# Exploring a minibinder's interface with a bacterial SH3b domain

The target is an SH3b domain-containing protein from Alphaproteobacteria, and the sequence used here may be just one domain of it.

Target sequence: MKRPWAHLACAMLIVAAGGSADAQSGKRVPYWASLAKGEARMRVGPSLDYPASWIYQRRDLPLKVVEVYSNWRKVEDPDGTQGWMHVRLLKDEPTAIVRGGIADMRERPSTGAKLLYRLEPGVVGRVSGCSDGWCSVAVGNQRGYVPAQSLWGAIQ

The binding site mixes charge with nonpolar surface. The target offers positive Lys37, Arg41, Arg43 and Arg88, negative Glu39 and Asp49, polar Asn71 and His86, and hydrophobic Leu48, Trp72 and Leu89.

The starting design is a 65-residue minibinder: MTLEVPADLSISEAVRLAFEQFKEKYRKKHPEATDEEVKDEFEYRMSLAWSEVVGGKIRITFEDD

Backbone model:
């Protein structure tokens, strides 16, 4: 069941600890990553002593890295769920997931371009670049342009 | 690789015992591995592993990639 967002004015912001550097990726948090494996555990804390909270079964799922501790990374998934993953479960390849509704994939980055495919929410694709509200996305062997507003992940 | 630990241990003790078994088996194939490399590999493989309870023990199996 999806969480309703109506009327929860919870703008709670914890003062960010600043952009911690991740020496293994050379990036400051937050940064985008994607799931490198077809199955991976998320844990409630940054060690094996903490229980798993979720098991992810989607290779290439976009994840936002928000904290670093040793070989562990705190990540945020497309639903806003946060938890810790071992760094080797992640890769730098930019990906995005279709969110909010069906997304049109077109031959060119224009609303008037030929429609190639309609992508269901939850479809994950590799992103090769975004410009002017459109992202070049590969899903399996198919490539096309998808409105950036329909995506969550490594888009500008 | 498969590891077995008693099912009645705390999480921390089970992890510690599994690590000792892993370290011994891993170093037979990788005698040059540092302590840090062994720990990293253990944590990574445990993040992919599945387990089952068999006869009062937890059997931990690492998936091949």
């Amino acid at each position: 069941m999806k969480r309703p967002w109506a009327h929860l004015a919870c703008a709670m912001l914890i003062v960010a600890a600043g952009g911690s550097a991740d020496a293994q990726s050379g990036k400051r948090v937050p940064y985008w990553a994607s799931l490198a494996k077809g199955e991976a555990r998320m844990r409630v804390g940054p060690s094996l002593d903490y229980p798993a909270s979720w098991i992810y079964q989607r290779r290439d799922l976009p994840l936002k890295v928000v904290e670093v501790y040793s070989n562990w990374r705190k990540v945020e998934d497309p639903d806003g769920t946060q938890g810790w993953m071992h760094v080797r479960l992640l890769k730098d390849e930019p990906t995005a997931i279709v969110r909010g509704g069906i997304a049109d994939m077109r031959e060119r980055p224009s609303t008037g371009a030929k429609l190639l495919y309609r992508l269901e929410p939850g479809v994950v694709g590799r992103v090769s670049g975004c410009s002017d509200g459109w992202c070049s996305v590969a899903v399996g062997n198919q490539r096309g342009y998808v409105p950036a507003q329909s995506l969550w992940g490594a888009i500008q | 690789m498969t590891l077995e630990v008693p099912a009645d241990l705390s999480i921390s003790e089970a992890v510690r015992l599994a690590f000792e078994q892993f370290k011994e088996k891993y170093r037979k194939k990788h005698p040059e591995a540092t302590d840090e490399e062994v720990k990293d590999e253990f944590e990574y493989r445990m993040s992919l592993a599945w387990s089952e309870v068999v006869g009062g023990k937890i059997r931990i199996t690492f998936e091949d990639d």

It meets the target mainly through its second helix, with help from its first. Both chains have a Leu48, so watch which is meant. Each step makes one or more replacements in the current lead, the best design so far. All structures and binding changes described here are computed predictions, not experimental observations.

## Along the second helix

Step 1. What happens on changing the binder's aspartate 40 to phenylalanine and leucine 48 to glutamine?

Result: The pair ranks worse, and the starting design stays. Asp40 hydrogen-bonds to the target's Asn71 and His86 and forms a salt bridge with Arg88, while binder Leu48 rests against target Lys37 and Leu89. The variant has no reliable bound structure, and either loss could be responsible.

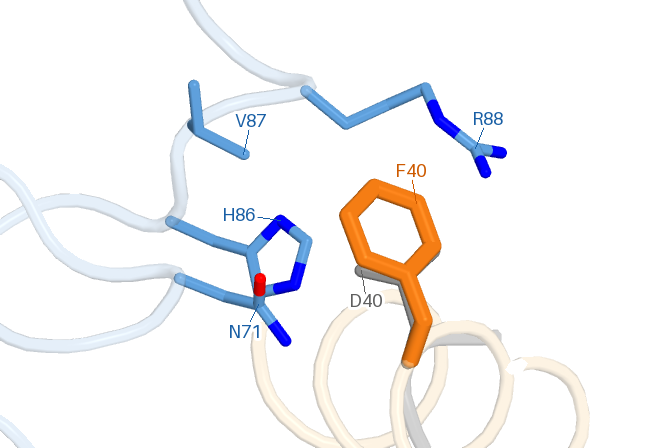
Aspartate 40 (gray) to phenylalanine (orange), with target Asn71, His86, Val87 and Arg88 in blue. Throughout, dashed lines are the polar contacts of just the one model drawn; the description keeps to bonds found in a majority of the models.

Step 2. How does serine 47 to glycine fare?

Result: Predicted affinity increases, making this the current lead. The backbone hydrogen bond to target Arg41 survives. Contact with target Leu89 disappears, as do hydrogen bonds from binder Glu43 to target Trp72 and binder Tyr44 to target Lys37. These losses don't explain a gain, but perhaps the backbones fit together more easily without a side chain here.

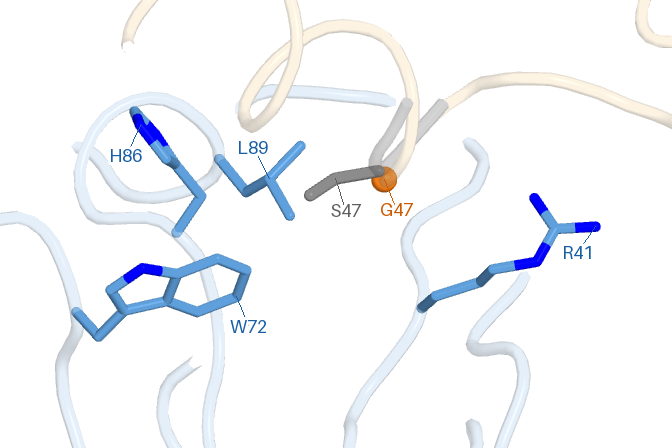
Serine 47 to glycine, with target Arg41, Trp72, His86 and Leu89.

Step 3. What about aspartate 40 to histidine together with tyrosine 44 to aspartate?

Result: This ranks far worse and is dropped. The model cannot place it with confidence. The pair removes both Asp40's salt bridge to target Arg88 and the ring that covers target His86, Arg88 and Leu89, so the blame cannot be divided.

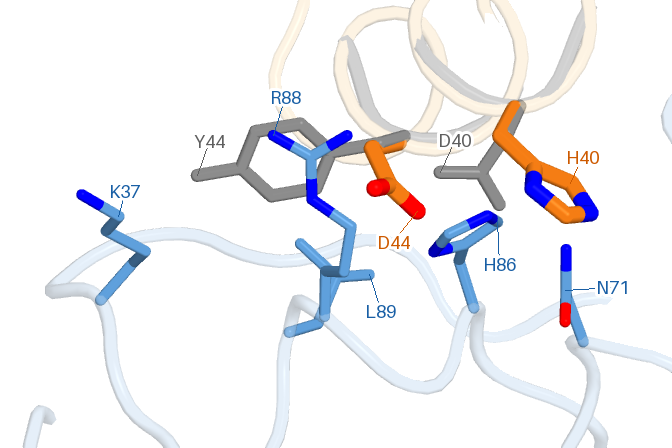
Aspartate 40 to histidine and tyrosine 44 to aspartate, laid onto the earlier design's pose, with target Lys37, Asn71, His86, Arg88 and Leu89.

## The target's Leu48–Asp49 loop and beyond

Step 4. What comes of isoleucine 11 to valine plus tyrosine 44 to phenylalanine?

Result: The combination is expected to hurt and is not kept. Val11, in the first helix, still touches target Asp49. Phe44 retains the tyrosine's partners and adds target Lys37. The contacts don't reveal whether the missing carbon or the missing hydroxyl matters.

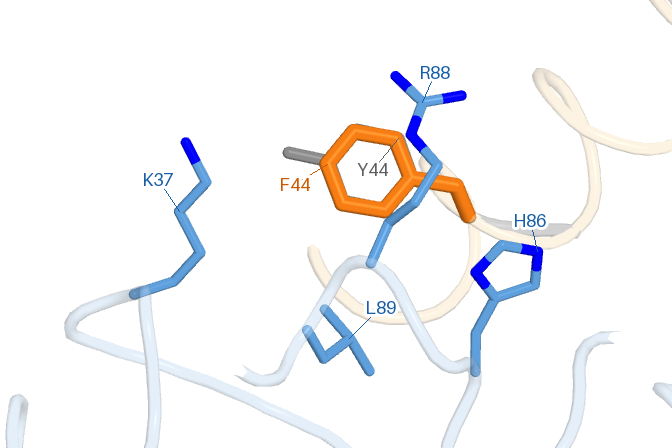
Tyrosine 44 to phenylalanine, with target Lys37, His86, Arg88 and Leu89.

Step 5. Does isoleucine 11 to arginine make a difference?

Result: Predicted affinity is about unchanged, so Ile11 stays. Arginine keeps contact with target Asp49 and extends to Tyr50 and Pro51, but brings its positive charge near the target's Arg43. Extra packing and repulsion may cancel.

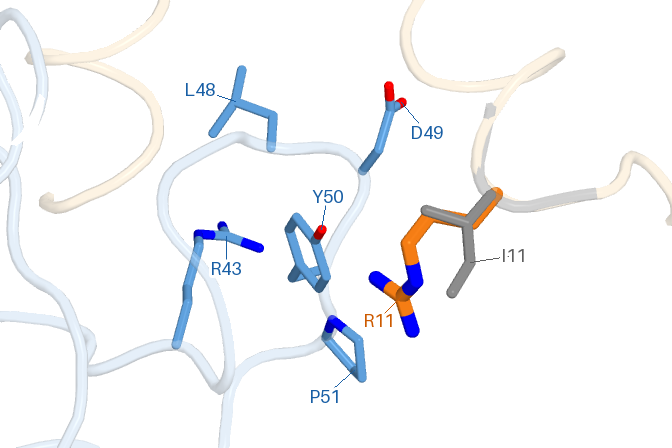
Isoleucine 11 to arginine, with target Arg43, Asp49, Tyr50 and Pro51.

Step 6. Back on the second helix, what does methionine 46 to isoleucine do?

Result: Predicted affinity decreases sharply, and Met46 remains. Methionine lies against target Leu48, whereas the variant's placement is uncertain. Isoleucine is also hydrophobic, but it branches next to the backbone and may not fit where a flexible chain does.

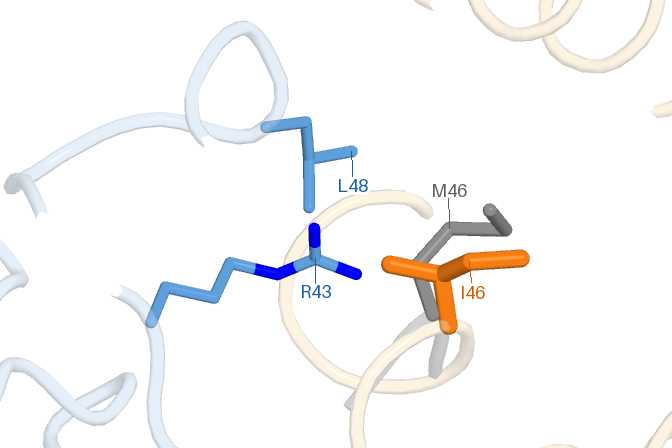
Methionine 46 to isoleucine, with target Arg43 and Leu48.

## Beside the target's Arg41

Step 7. What follows from changing glycine 47 to glutamine?

Result: The design ranks far worse, so Gly47 stays. Glycine bonds backbone to backbone with target Arg41, and a long side chain may obstruct that approach. No dependable bound structure emerges to confirm this.

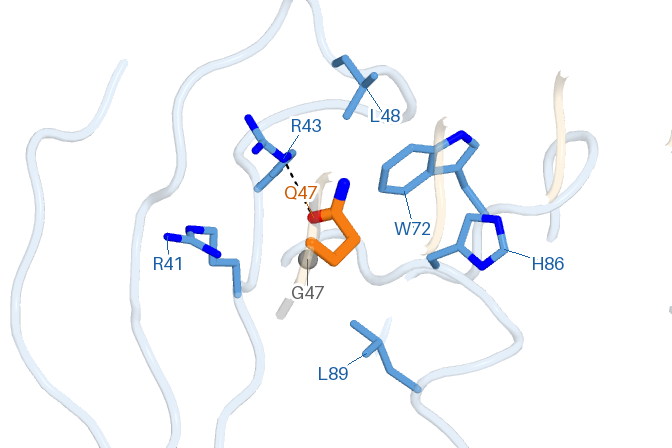
Glycine 47 to glutamine, with target Arg41, Arg43, Trp72 and Leu89.

Step 8. In the strand after the second helix, how does tryptophan 50 to lysine fare?

Result: It is predicted to stabilize the complex and joins Gly47 in the current lead. Tryptophan only grazes target Arg41, while lysine forms a salt bridge with target Glu39. A matching charge seems more useful here than a large, mostly idle ring.

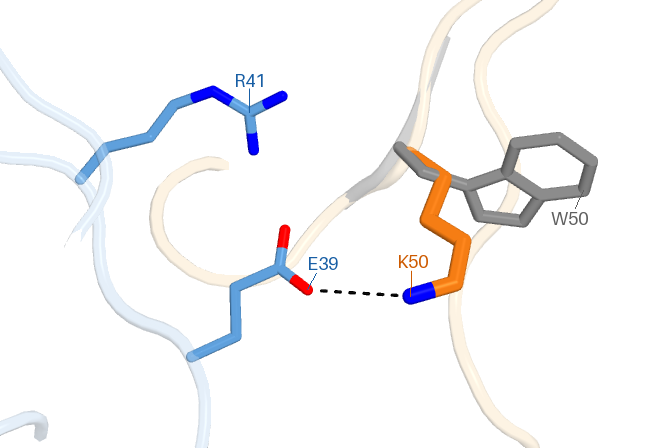
Tryptophan 50 to lysine, with target Glu39 and Arg41.

## The helical face from Leu48 to Arg88 of the target

Step 9. What is the effect of phenylalanine 42 to tyrosine?

Result: Predicted affinity decreases, and the current lead stands. Both rings touch target Leu48, so the contacts give no clear cause. The added hydroxyl may be poorly suited to this nonpolar neighbor.

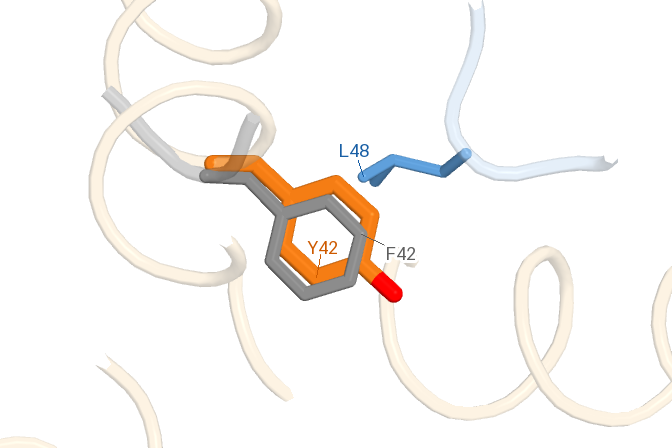
Phenylalanine 42 to tyrosine, with target Leu48.

Step 10. And glutamate 43 to methionine?

Result: This is expected to hurt badly and is discarded. Methionine sits against the target's Leu48 and Trp72, just as glutamate does, so packing doesn't explain the drop. The negative charge may suit this arginine-rich site even without a direct salt bridge.

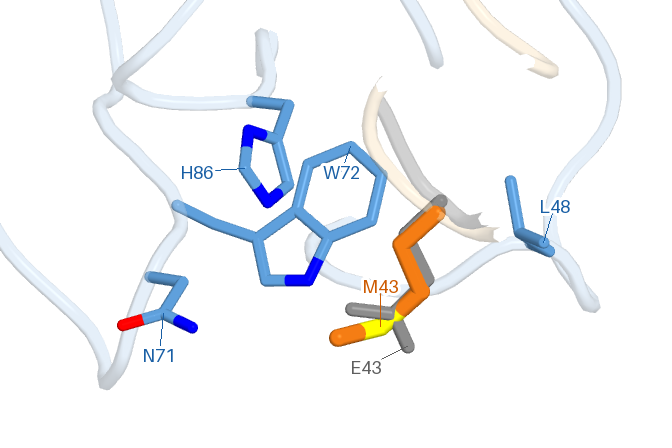
Glutamate 43 to methionine, with target Leu48, Asn71, Trp72 and His86.

Step 11. How does the complex respond to glycine 47 to proline?

Result: It is predicted to be strongly destabilized, and glycine is retained. The binding geometry becomes uncertain. Proline lacks an amide hydrogen and tends to distort helices, which could disrupt the backbone pairing with target Arg41.

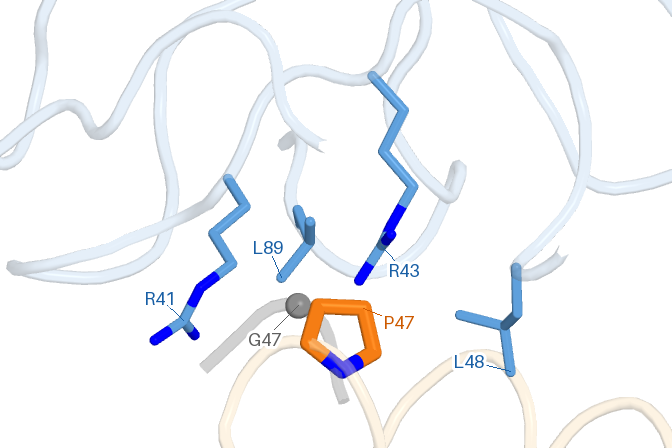
Glycine 47 to proline, with target Arg41, Arg43, Leu48 and Leu89.

Step 12. What happens with tyrosine 44 to serine?

Result: The variant ranks far worse, leaving Tyr44 in place. The model finds no convincing way to seat it. Serine is probably too small to replace a ring spanning target His86, Arg88 and Leu89, and unlike step 3, this step isolates the position.

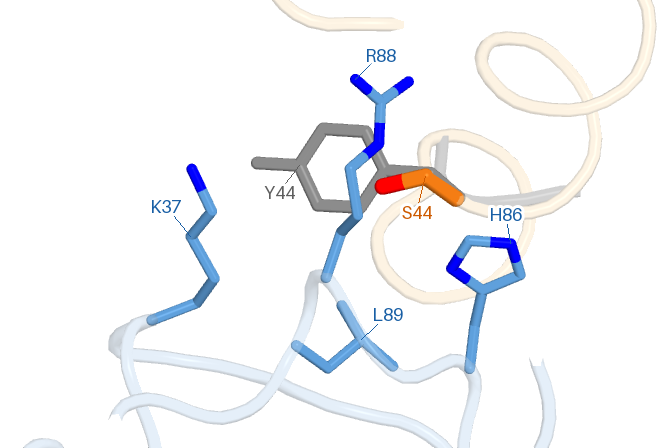
Tyrosine 44 to serine, with target Lys37, His86, Arg88 and Leu89.

Step 13. Where does glutamate 41 to glutamine lead?

Result: Predicted affinity decreases steeply, so Glu41 stays. Its salt bridge with target Arg88 dwindles to a glancing contact. Because the two side chains have nearly the same shape, charge is the likely reason.

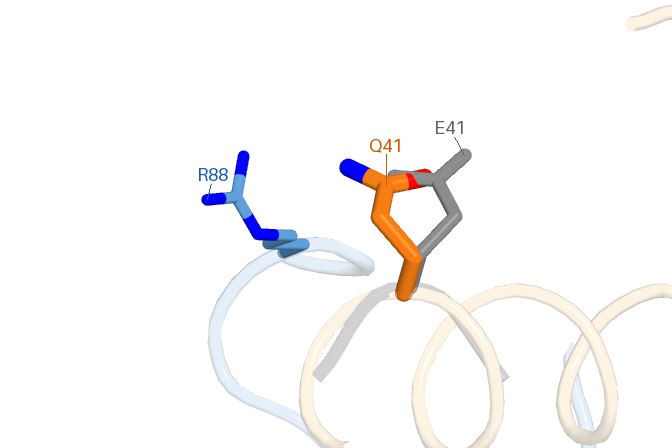
Glutamate 41 to glutamine, with target Arg88.

Step 14. On the first helix, what about valine 15 to lysine?

Result: It ranks far worse and is set aside. Valine nestles against target Leu48. Lysine instead hydrogen-bonds to that residue's backbone and forms a salt bridge with target Asp49, which loses contact with binder Ile11. The new polar links apparently cannot repay the lost packing.

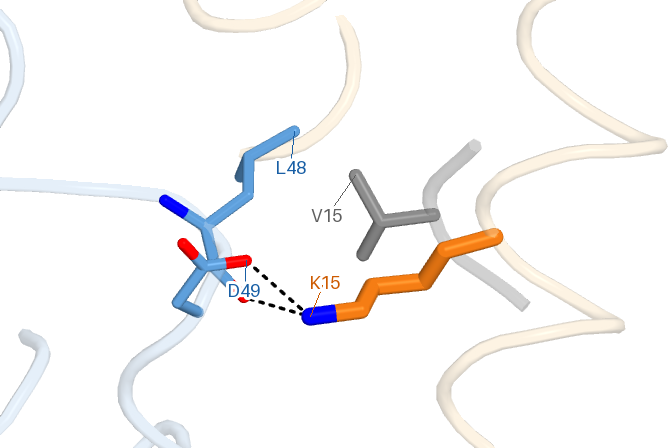
Valine 15 to lysine, with target Leu48 and Asp49.

## Where the second helix meets the target's Arg41 and leucines

Step 15. With Lys50 now present, what does changing glycine 47 to serine do?

Result: The reversal is expected to hurt greatly and is not adopted. Serine keeps a backbone hydrogen bond to target Arg41 and touches target Leu89, and binder Tyr44 regains its bond to target Lys37. However, binder Lys50 loses its salt bridge to target Glu39, suggesting that even a small side chain shifts the fit.

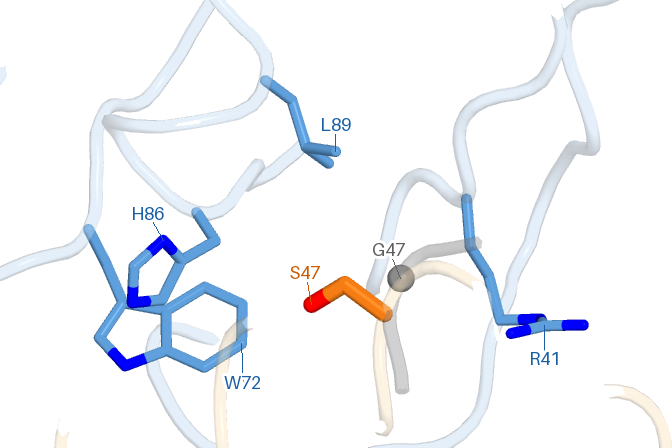
Glycine 47 to serine, with target Arg41, Trp72, His86 and Leu89.

Step 16. How about glycine 47 to aspartate?

Result: Predicted affinity decreases sharply, and Gly47 holds. Aspartate keeps a backbone bond to target Arg41 and adds a salt bridge to target Arg43, while binder Tyr44 gains packing and a hydrogen bond with target Lys37. Binder Lys50 again loses target Glu39. A favorable charge seems not to offset the room a side chain takes.

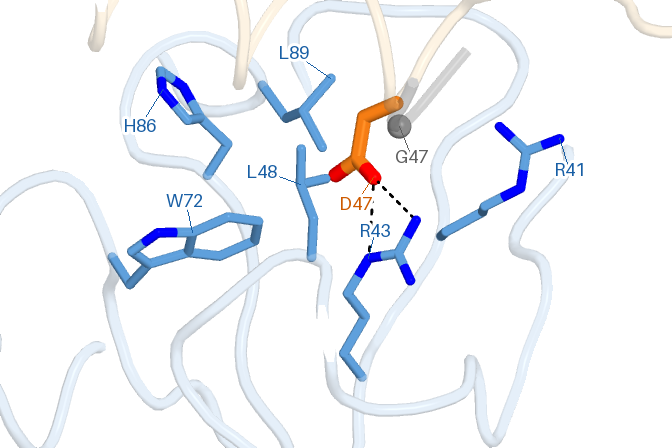
Glycine 47 to aspartate, with target Arg41, Arg43, Trp72 and Leu89.

Step 17. What comes of methionine 46 to tyrosine?

Result: It is predicted to destabilize the complex severely and is dropped. In the current lead, Met46 touches target Leu48 and its backbone bonds to target Arg41. The variant's position is unreliable, but as with isoleucine, a less adaptable shape may be the problem.

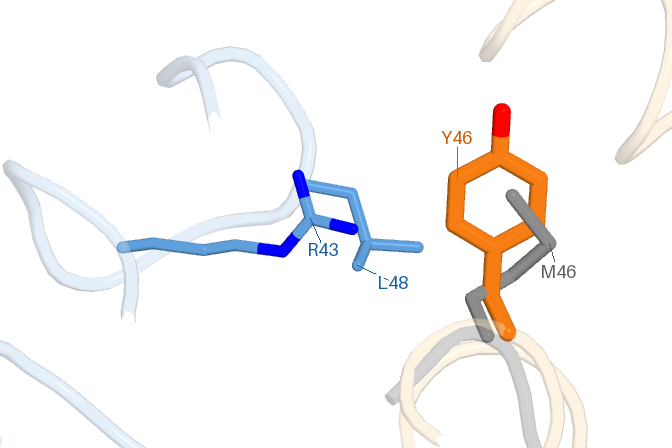
Methionine 46 to tyrosine, with target Arg43 and Leu48.

Step 18. What if glycine 47 to serine accompanies the binder's leucine 48 to isoleucine?

Result: The pair ranks far worse, and neither is kept. Ser47 preserves the backbone pairing with target Arg41 and touches target Leu89, while Ile48 loses Leu89 and retains only target Lys37. Binder Tyr44 also gains contact with Lys37. Serine alone is very costly in step 15, so isoleucine's share is unclear.

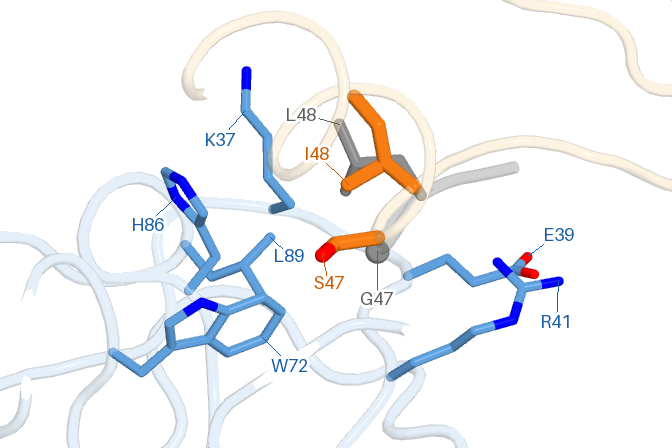
Glycine 47 to serine and leucine 48 to isoleucine, with target Lys37, Glu39, Arg41 and Leu89.

Step 19. How do phenylalanine 42 to leucine and the binder's leucine 48 to methionine fare together?

Result: The pair ranks better and becomes the current lead. Leu42 still meets target Leu48, and Met48 still meets target Lys37 and Leu89. Elsewhere, binder Asp40 gains a backbone hydrogen bond with target His86, and binder Tyr44 gains packing and a hydrogen bond with target Lys37. The helix may settle more snugly, though neither replacement can be credited alone.

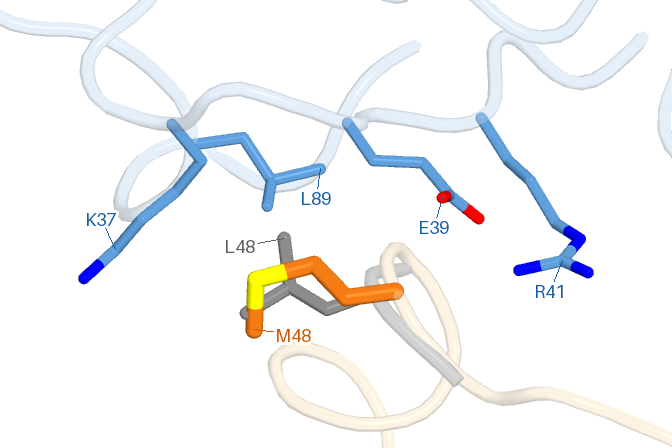
Leucine 48 to methionine, with target Lys37, Glu39, Arg41 and Leu89.

## The whole interface

The best design overall carries serine 47 to glycine, tryptophan 50 to lysine, phenylalanine 42 to leucine and leucine 48 to methionine. It ranks far better than the start, and its interface is predicted with confidence.

Final sequence: MTLEVPADLSISEAVRLAFEQFKEKYRKKHPEATDEEVKDELEYRMGMAKSEVVGGKIRITFEDD

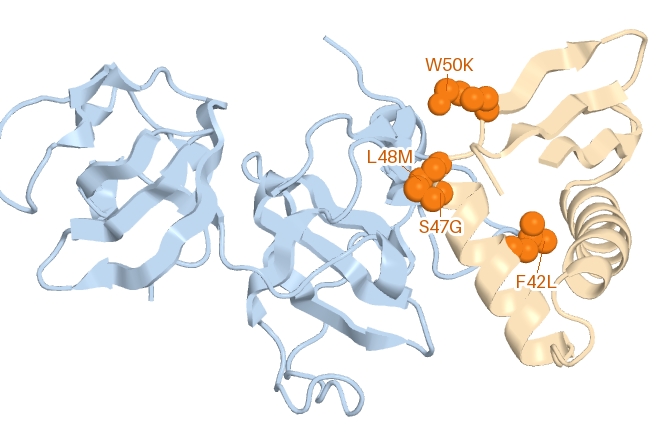
The final complex, with the target pale blue, the binder pale orange and side chains that differ from the start as orange spheres.

## What this target wants from a binder

The predictions favor a helix with acidic residues at binder positions 40, 41 and 43. Asp40 and Glu41 pair with target Arg88, and Glu43 lies against target Leu48 and Trp72. Neutral replacements at 41 and 43 are each very costly, while position 40 is tested only in pairs. Position 44 appears to need a large ring, with tyrosine the best-supported choice.

At binder position 47, the predictions favor glycine, whose backbone pairs with target Arg41. Serine, glutamine, aspartate and proline all rank below it. Just beyond, a lysine at 50 can reach target Glu39.

Around target Leu48, the favored binder side chains are nonpolar: valine at 15, flexible methionine at 46 and leucine at 42. That leucine is supported only alongside methionine at 48, which covers target Lys37 and Leu89. Position 11 accepts either isoleucine or arginine.

The predictions argue against removing the acidic charges, shrinking residue 44, putting isoleucine or tyrosine at 46, or adding a side chain at 47. They also warn against chasing salt bridges at the expense of existing contacts: lysine at 15 and aspartate at 47 each gain one, yet both rank far worse.